# Reading the interface of a minibinder against a PaREP1-like protein

Target, a PaREP1-like protein from Thermoproteaceae: MELKKPWIDLDGYINTRSKEALYEAELALDFLRQGLIRNAAGKAFQAWKAVLALLAAKEEERIRGKYPGEKRLKTGKKIAEAYWIIAFMPTTRLREVARLLAESIGMEVYFATEIALSLHEYQYNGPDKELIFSRYRTDEEAARDISLIINLVRKYSQ

Starting minibinder: SEEEIERKLELELVKKSIKRLKEIKKNYKDPEKRRMALYFFDQDVEKAVKNIGLEDEMSEINYIANEVSGIKSDEAGIENAIKNFEELKKALE

Backbone model:
Amino acid sequence: MELKKPWIDLDGYINTRSKEALYEAELALDFLRQGLIRNAAGKAFQAWKAVLALLAAKEEERIRGKYPGEKRLKTGKKIAEAYWIIAFMPTTRLREVARLLAESIGMEVYFATEIALSLHEYQYNGPDKELIFSRYRTDEEAARDISLIINLVRKYSQ
Amino acid sequence: SEEEIERKLELELVKKSIKRLKEIKKNYKDPEKRRMALYFFDQDVEKAVKNIGLEDEMSEINYIANEVSGIKSDEAGIENAIKNFEELKKALE
């Protein structure tokens, strides 16, 4: 399934991102069932990122208000920066986007984003008893938050 | 210049990504094993982008890797990812 470009077909983009988010959440659940908790965290993070992308697309005017400029793609094509954010959803921008979306949708979106970012960190670093490289002391603590993110993905992808 | 260094780092990552995707397509015919190989590919690409420190500039690379590791993990999806990386390679050369 090809992901629609939001600057070409915004409604198609939203629909595809919704399907992607649910698919990634099911992969996260499959990894949990296999005991592959770090892999599950990675997929839960990607699922939530897809949710933020579809929500940002639905809130296009709000995103344009925050990001009113333009971006030049590697091919030389210029697009609105808002569409660049919606399309690529860079990890460095997730907190800012989530705060902006929370103004309309509610703070649960921001809190979920902070949890998802903690899971992303855990994906790479694993559990850390001293909480230096990860916010999770054990795989079991991370697994509980993975399950929470899966449920929130299902909630916001509908 | 700094821009030339960044372009070369991005180009090198794109070349490595093309090579690895061709290897995955050739060697991983089983859908479950292929999905796992693409998961590690995506993880490795994202880690490389983070280590370089150019996450915004390399967002297109991350996007392609994310896409092929998820919903587009079949052989057609890998071919499309290779095509997209080849287009980036041409733009960076």
């Amino acid at each position: 399934m090809e992901l629609k470009k939001p600057w070409i077909d915004l409604d198609g983009y939203i629909n595809t991102r919704s399907k992607e988010a649910l698919y990634e959440a099911e992969l996260a659940l499959d990894f949990l069932r296999q005991g592959l908790i770090r892999n599950a965290a990675g997929k839960a993070f990607q699922a939530w990122k897809a949710v933020l992308a579809l929500l940002a697309a639905k809130e296009e005017e709000r995103i344009r208000g925050k990001y009113p400029g333009e971006k030049r793609l590697k091919t030389g094509k210029k697009i609105a920066e808002a569409y660049w954010i919606i399309a690529f959803m860079p990890t460095t921008r997730l907190r800012e986007v989530a705060r902006l979306l929370a103004e309309s949708i509610g703070m649960e979106v921001y809190f979920a984003t902070e949890i998802a970012l903690s899971l992303h960190e855990y994906q790479y670093n694993g559990p850390d008893k001293e909480l230096i490289f990860s916010r999770y002391r054990t795989d079991e603590e991370a697994a509980r938050d993975i399950s929470l993110i899966i449920n929130l993905v299902r909630k916001y992808s509908q | 210049s700094e821009e030339e260094i960044e372009r070369k780092l991005e180009l090198e990552l794109v070349k490595k990504s093309i090579k690895r995707l061709k290897e995955i397509k050739k060697n991983y015919k089983d859908p479950e094993k292929r999905r796992m190989a693409l998961y590690f590919f995506d993880q490795d690409v994202e880690k490389a982008v983070k280590n370089i420190g150019l996450e915004d500039e390399m967002s297109e690379i991350n996007y392609i890797a994310n896409e092929v590791s998820g919903i587009k993990s079949d052989e057609a999806g890998i071919e499309n990812a290779i095509k997209n990386f080849e287009e980036l390679k041409k733009a960076l050369e």

The site combines nonpolar surfaces with charged edges. Binder helix 2 lies against target Leu27, Phe31, Asn39 and Tyr124, and the following loop meets target Trp84, Thr92 and Arg93. Helix 3 crosses target Phe88 and Leu3, while helices 1, 3 and 4 gather around target Lys74.

All structures and effects here come from computation, not from experiment. Each trial mutates the best design so far, called the baseline, and only predicted improvements are carried forward.

## Trial 1: E32R + D56S

Grafting E32R + D56S onto the baseline is predicted to loosen its grip greatly. Binder Asp56 rests on target Trp84, hydrogen-bonds to Thr92 and forms a salt bridge with Arg93, whereas binder Glu32 only grazes target Gln34. Serine cannot keep that salt bridge, a plausible cause, but the variant has no reliable pose and neither mutation is isolated.

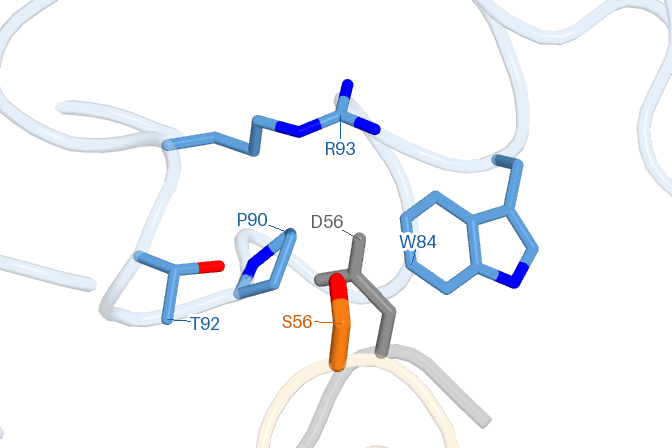
D56S, with the old side chain in gray, the new in orange, and target Trp84, Pro90, Thr92 and Arg93 in blue. Here and below, any dashes link polar atoms that lie close in one sampled model; only those that persist from model to model count as bonds in the text.

## Trial 2: E10D + E67L

For E10D + E67L, the computed verdict is strongly destabilizing for binding. Binder Glu10, on helix 1, pairs with target Lys74, and binder Glu67, on helix 3, brushes target Leu3. One mutation shortens an acid and the other removes a charge, but without a dependable model of the complex, the cause stays open.

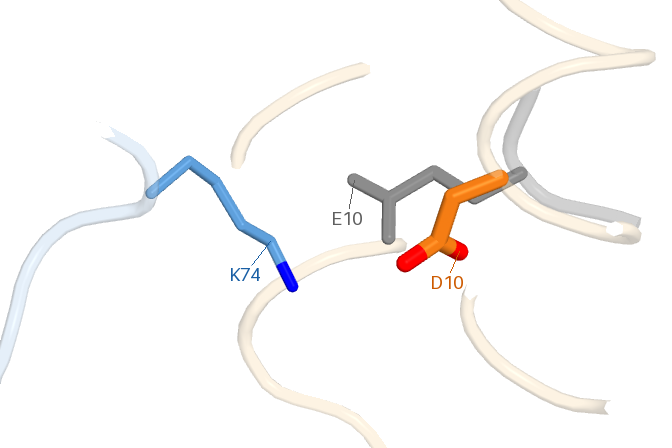
E10D laid onto the earlier design's pose, beside target Lys74.

## Trial 3: Y63M

Under Y63M, interaction with the target is expected to be essentially unaffected. Binder Tyr63, on helix 3, lies against target Leu3 and Phe88, and methionine keeps only Phe88. A flexible nonpolar chain apparently suffices in this background, but it brings no advantage, so tyrosine stays.

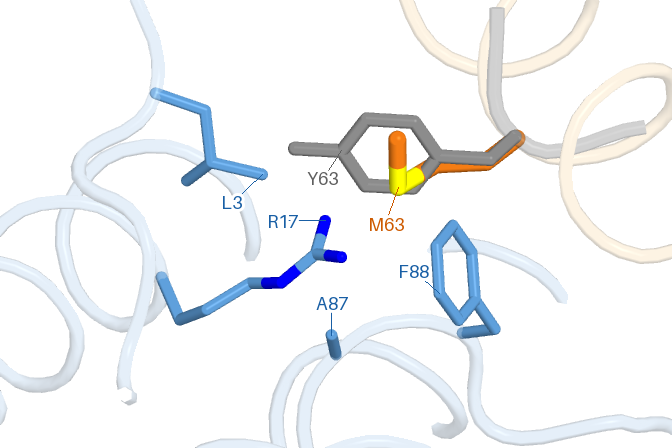
Y63M among target Leu3, Arg17, Ala87 and Phe88.

## Trial 4: Q43I

Consider Q43I: predicted affinity is about the same as the baseline's. Binder Gln43, on helix 2, leans on target Tyr124, while isoleucine only skims target Gln123 and Tyr124. The original contact therefore seems to contribute little.

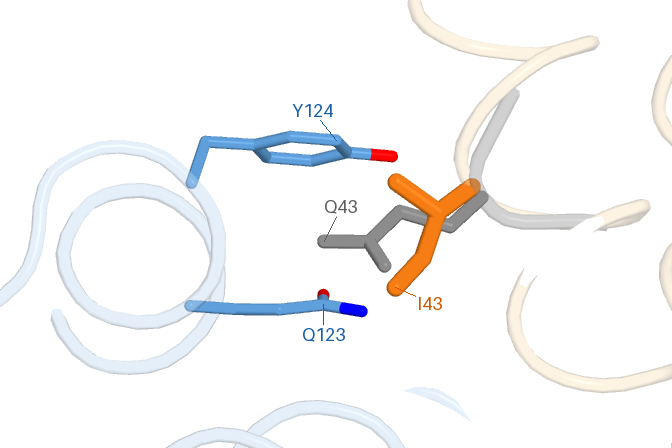
Q43I beside target Gln123 and Tyr124.

## Trial 5: Y39W + E46R

Adding Y39W + E46R to helix 2 loosens the modelled grip. Binder Tyr39 sits against target Asn39 and Lys43 and hydrogen-bonds to Gln123, while binder Glu46 hydrogen-bonds to target His120 and Tyr124. Tryptophan is bulkier and lacks the hydroxyl, and arginine reverses the charge. Either could upset these polar contacts, though the variant cannot be placed with confidence.

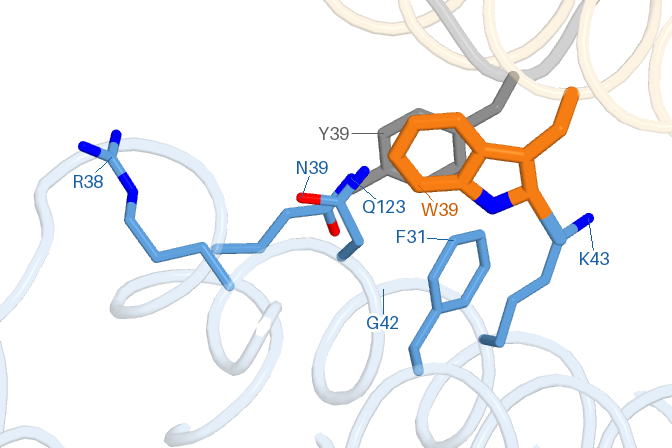
Y39W near target Phe31, Asn39, Lys43 and Gln123.

## Trial 6: D56E

The mutation D56E is computed to be strongly stabilizing for binding and enters the baseline. In the binder loop, glutamate keeps the contact with target Trp84, the hydrogen bond to Thr92 and the salt bridge to Arg93. It also gains packing against target Pro90 and Arg93. The extra methylene probably lets the acid fill this site while preserving its polar partners.

Contacts shift elsewhere too: binder Tyr39 reaches target Phe31 and moves its hydrogen bond from target Gln123 to Asn39. The gain may thus reflect a broader settling of the interface.

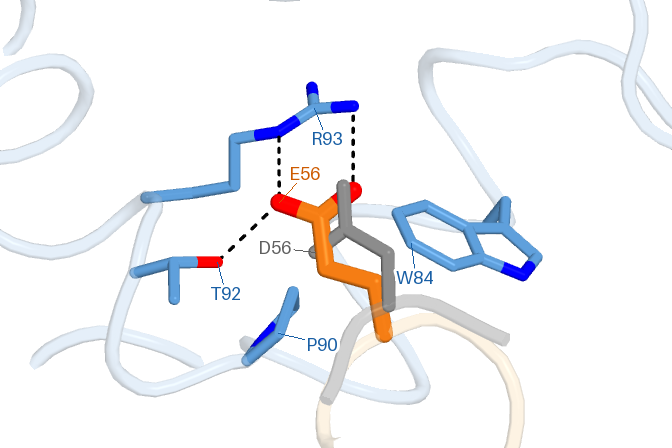
D56E with target Trp84, Pro90, Thr92 and Arg93.

## Trial 7: K47L + E67F

With K47L + E67F, binding is predicted to be favoured, and both mutations join the baseline. On binder helix 2, Leu47 gives up the contact that lysine makes with target Tyr124 and finds no lasting replacement. On helix 3, Glu67 touches only target Leu3, whereas Phe67 spreads across target Met1, Glu2, Leu3 and Thr16. Binder Asn80 also gains a hydrogen bond to the backbone of target Leu3.

A broad nonpolar ring covering the target's N-terminal segment is the likelier explanation, but the paired change cannot establish that.

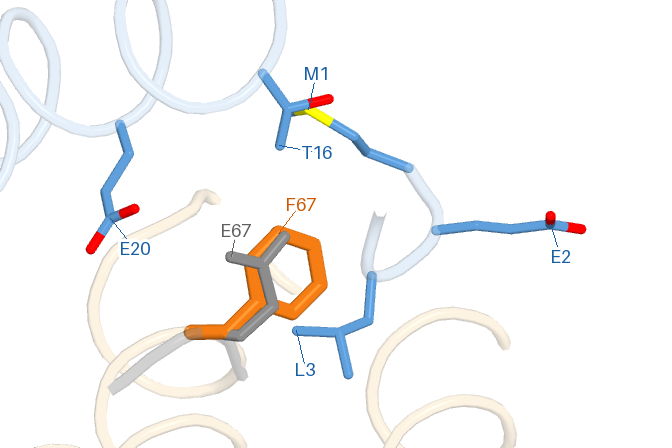
E67F with target Met1, Glu2, Leu3, Thr16 and Glu20.

## Trial 8: E10D + S59I

Take E10D + S59I, which sharply lowers predicted affinity. Binder Glu10 lies along target Lys74 and pairs with its charge, while binder Ser59, on helix 3, sits against target Phe88. Branched isoleucine may crowd that ring, although no trustworthy pose emerges and the shorter acid could also contribute.

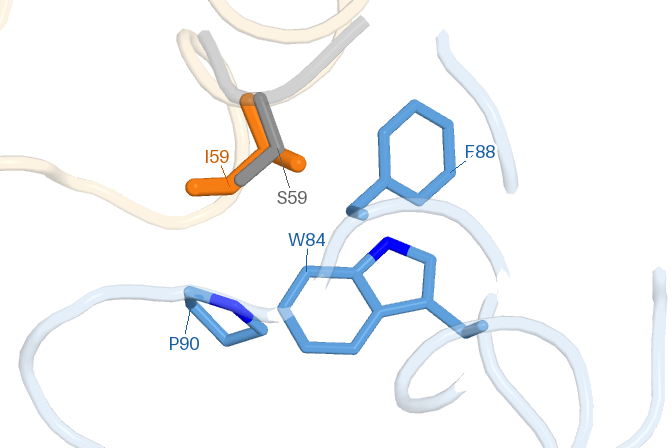
S59I facing target Trp84, Phe88 and Pro90.

## Trial 9: A91L

Placing A91L on the baseline weakens its predicted hold. At this position on binder helix 4, alanine and leucine both contact target Lys74 and Thr75, so the added bulk finds no new partner. Binder Glu60 gains a salt bridge to target Lys5, but binder Glu55 loses packing against target Pro90 and Thr91 and its bond to the Thr91 backbone. Leucine may shift how the binder sits.

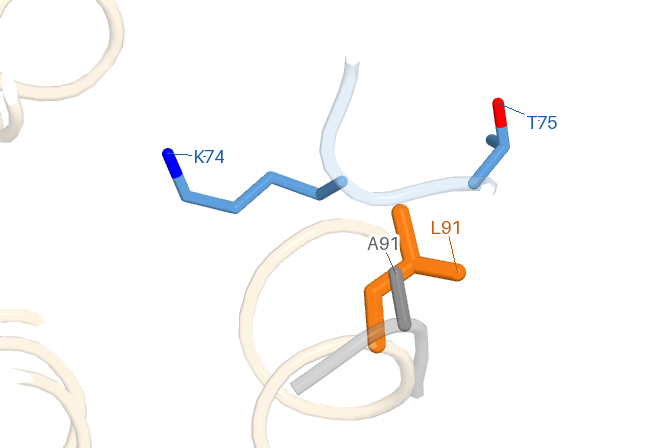
A91L against target Lys74 and Thr75.

## Trial 10: S59L

The computed verdict on S59L is a large destabilization of binding. Binder Ser59 contacts target Phe88, and the leucine variant has no convincing bound arrangement. This single mutation supports the crowding suspected with isoleucine: an aromatic neighbour does not guarantee room for a larger hydrophobic group.

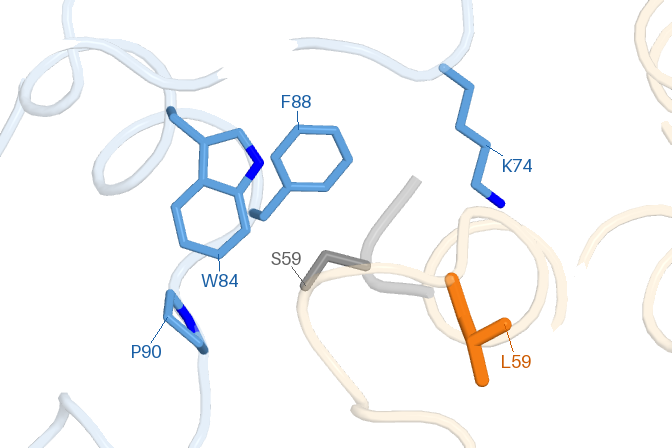
S59L among target Lys74, Trp84, Phe88 and Pro90.

## Trial 11: E56S + Y63F

Under E56S + Y63F, the interaction is expected to be heavily disfavoured. Serine removes the charge that binder Glu56 offers target Arg93. In this baseline, binder Tyr63 nestles among target Leu3, Tyr13, Ala87 and Phe88 and hydrogen-bonds to the Lys4 backbone, and phenylalanine lacks its hydroxyl. The variant's pose is uncertain, and either loss could matter.

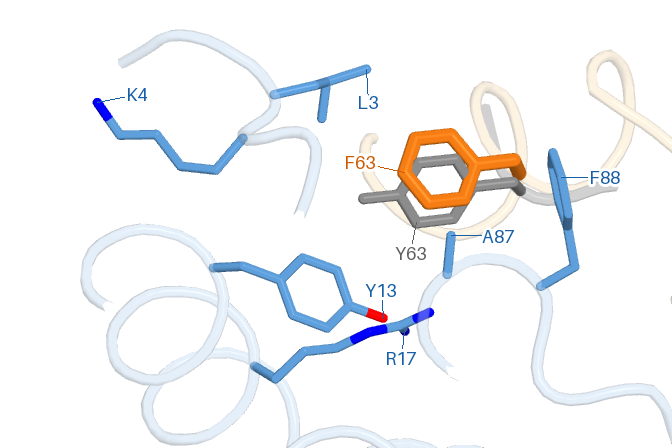
Y63F near target Leu3, Lys4, Tyr13, Ala87 and Phe88.

## Trial 12: E55M + Y63M

Consider E55M + Y63M: modelled affinity falls far below the baseline's, and no reliable pose results. Binder Glu55, in the loop, rests on target Pro90 and Thr91 and hydrogen-bonds to the latter's backbone and side chain. Methionine is poorly suited to replace those bonds. Although Y63M is tolerated in trial 3, binder Tyr63 now has wider contacts, so the decline cannot be assigned to E55M alone.

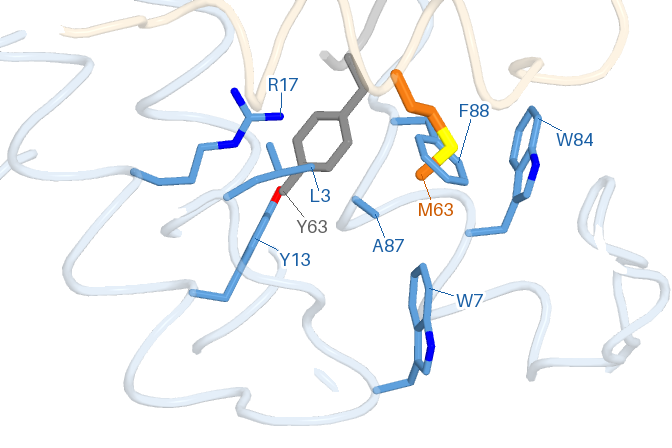
Y63M laid onto the earlier design's pose, near target Leu3, Tyr13, Ala87 and Phe88.

## Trial 13: E56D + F67D

Introducing E56D + F67D greatly loosens the predicted grip. Binder Asp56 keeps its polar bonds but loses packing against target Pro90 and Arg93. Binder Asp67 scarcely reaches target Leu3, giving up the ring's broad coverage. The pair removes features acquired in trials 6 and 7, and both losses plausibly contribute.

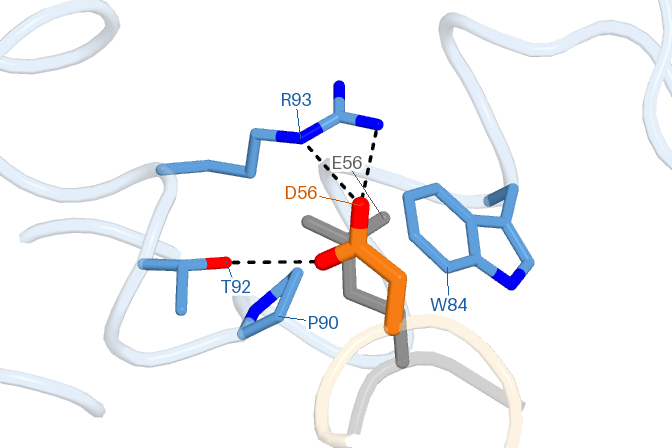
E56D beside target Trp84, Pro90, Thr92 and Arg93.

## Trial 14: Y63W

The mutation Y63W is computed to destabilize binding. Binder Trp63 keeps tyrosine's packing partners, adds target Lys4 and Lys5, and bonds to the backbone of target Ala87 instead of Lys4. Elsewhere, binder Asp42 gains a salt bridge to target Lys43, while binder Glu46 loses its hydrogen bond to target Tyr124 and binder Glu60 leaves target Leu73. The larger ring may displace the binder, so more local contact need not mean a better fit.

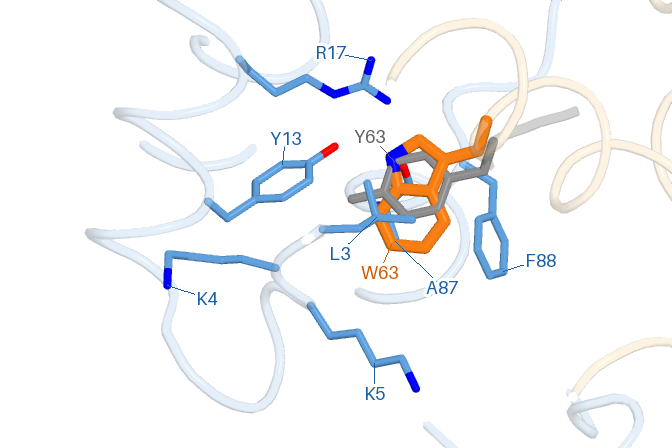
Y63W among target Leu3, Lys4, Lys5, Tyr13, Ala87 and Phe88.

## Trial 15: E10D + A91Y

With E10D + A91Y, binding is predicted to be strongly disfavoured. Binder Asp10 retains both packing and a salt bridge with target Lys74, whereas binder Tyr91 loses that lysine and keeps only target Thr75. Binder Glu55 loses the same contacts as under A91L. That recurrence suggests that bulk at position 91 disturbs the loop, though E10D is never tested alone.

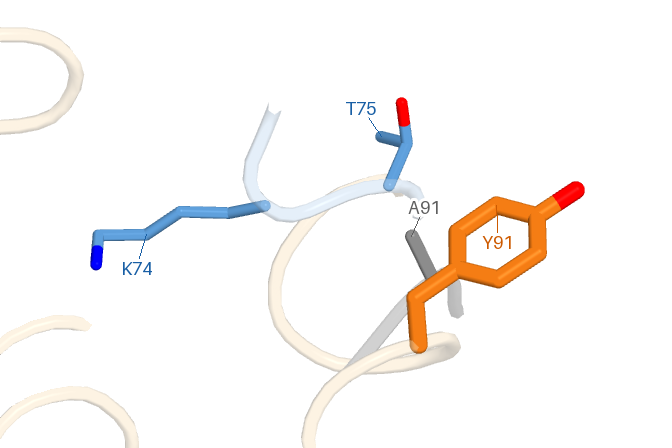
A91Y next to target Lys74 and Thr75.

## Trial 16: I71F

Take I71F, which leaves predicted affinity roughly level and is not retained. Binder Ile71, in the loop after helix 3, contacts target Met1 and Glu20. Phenylalanine also reaches target Thr16 and Lys19, and the contacts do not explain why this brings no gain.

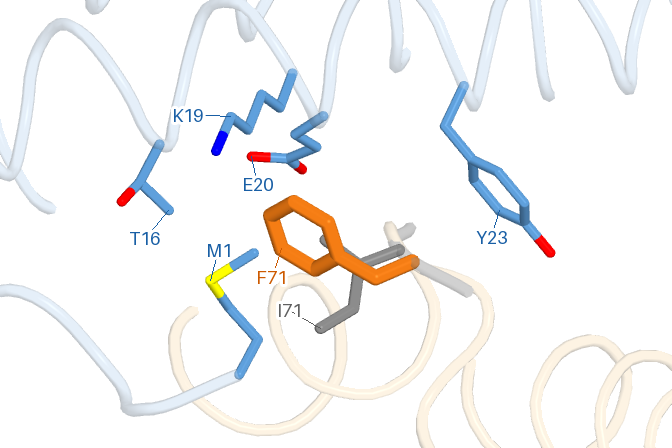
I71F with target Met1, Thr16, Lys19, Glu20 and Tyr23.

## Trial 17: E55N + N84S

Grafting E55N + N84S onto the baseline greatly weakens its modelled hold. The shorter, neutral binder Asn55 no longer engages target Pro90 or Thr91. On helix 4, binder Asn84 rests against target Leu3, which serine hardly touches. New salt bridges appear elsewhere, but binder Arg35 and Met36 leave target Leu27 and Phe31. The result fits an anchoring role for Glu55 without isolating it.

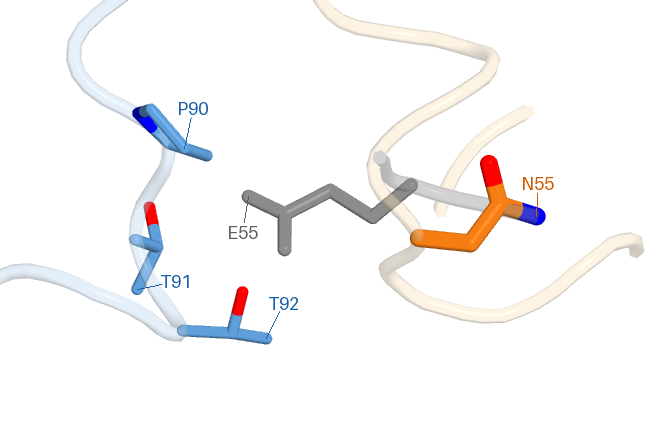
E55N beside target Pro90, Thr91 and Thr92.

## The resulting design: K47L + D56E + E67F

The best design, from trial 7, is predicted to bind far better than the start: SEEEIERKLELELVKKSIKRLKEIKKNYKDPEKRRMALYFFDQDVELAVKNIGLEEEMSEINYIANFVSGIKSDEAGIENAIKNFEELKKALE

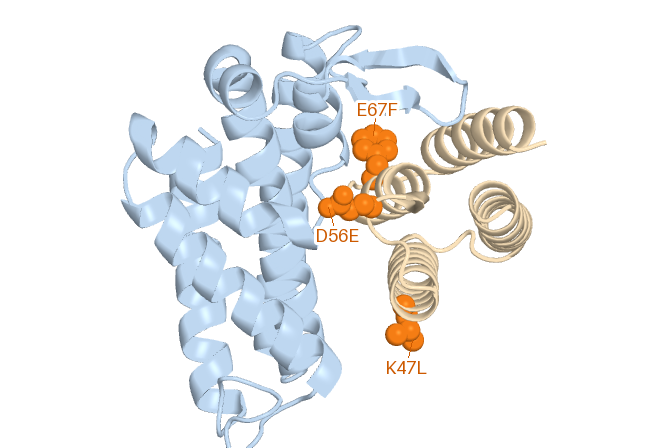
The whole complex, with the target in pale blue, the binder in pale orange, and the side chains from K47L + D56E + E67F as orange spheres.

## What this target wants from a binder

The predictions most clearly favour glutamate at binder position 56, long enough to lie against target Pro90 while pairing with Arg93. On binder helix 3, they favour a small residue at 59 beside target Phe88, and tyrosine over tryptophan at 63. Paired mutations also support, less directly, binder Phe67 over the target's N-terminus, Glu55 bonded to target Thr91, Glu10 at target Lys74, and the hydrogen-bonding Tyr39 and Glu46 on helix 2.

The predictions argue against adding bulk at binder positions 59 and 91, and against shortening or neutralizing the loop acids at 55 and 56. The substitutions tried at 43 and 71 make little difference. Overall, the modelled interface favours long acids at the target's Pro90–Arg93 stretch, aromatic rings around its Leu3, and small side chains where space appears tight.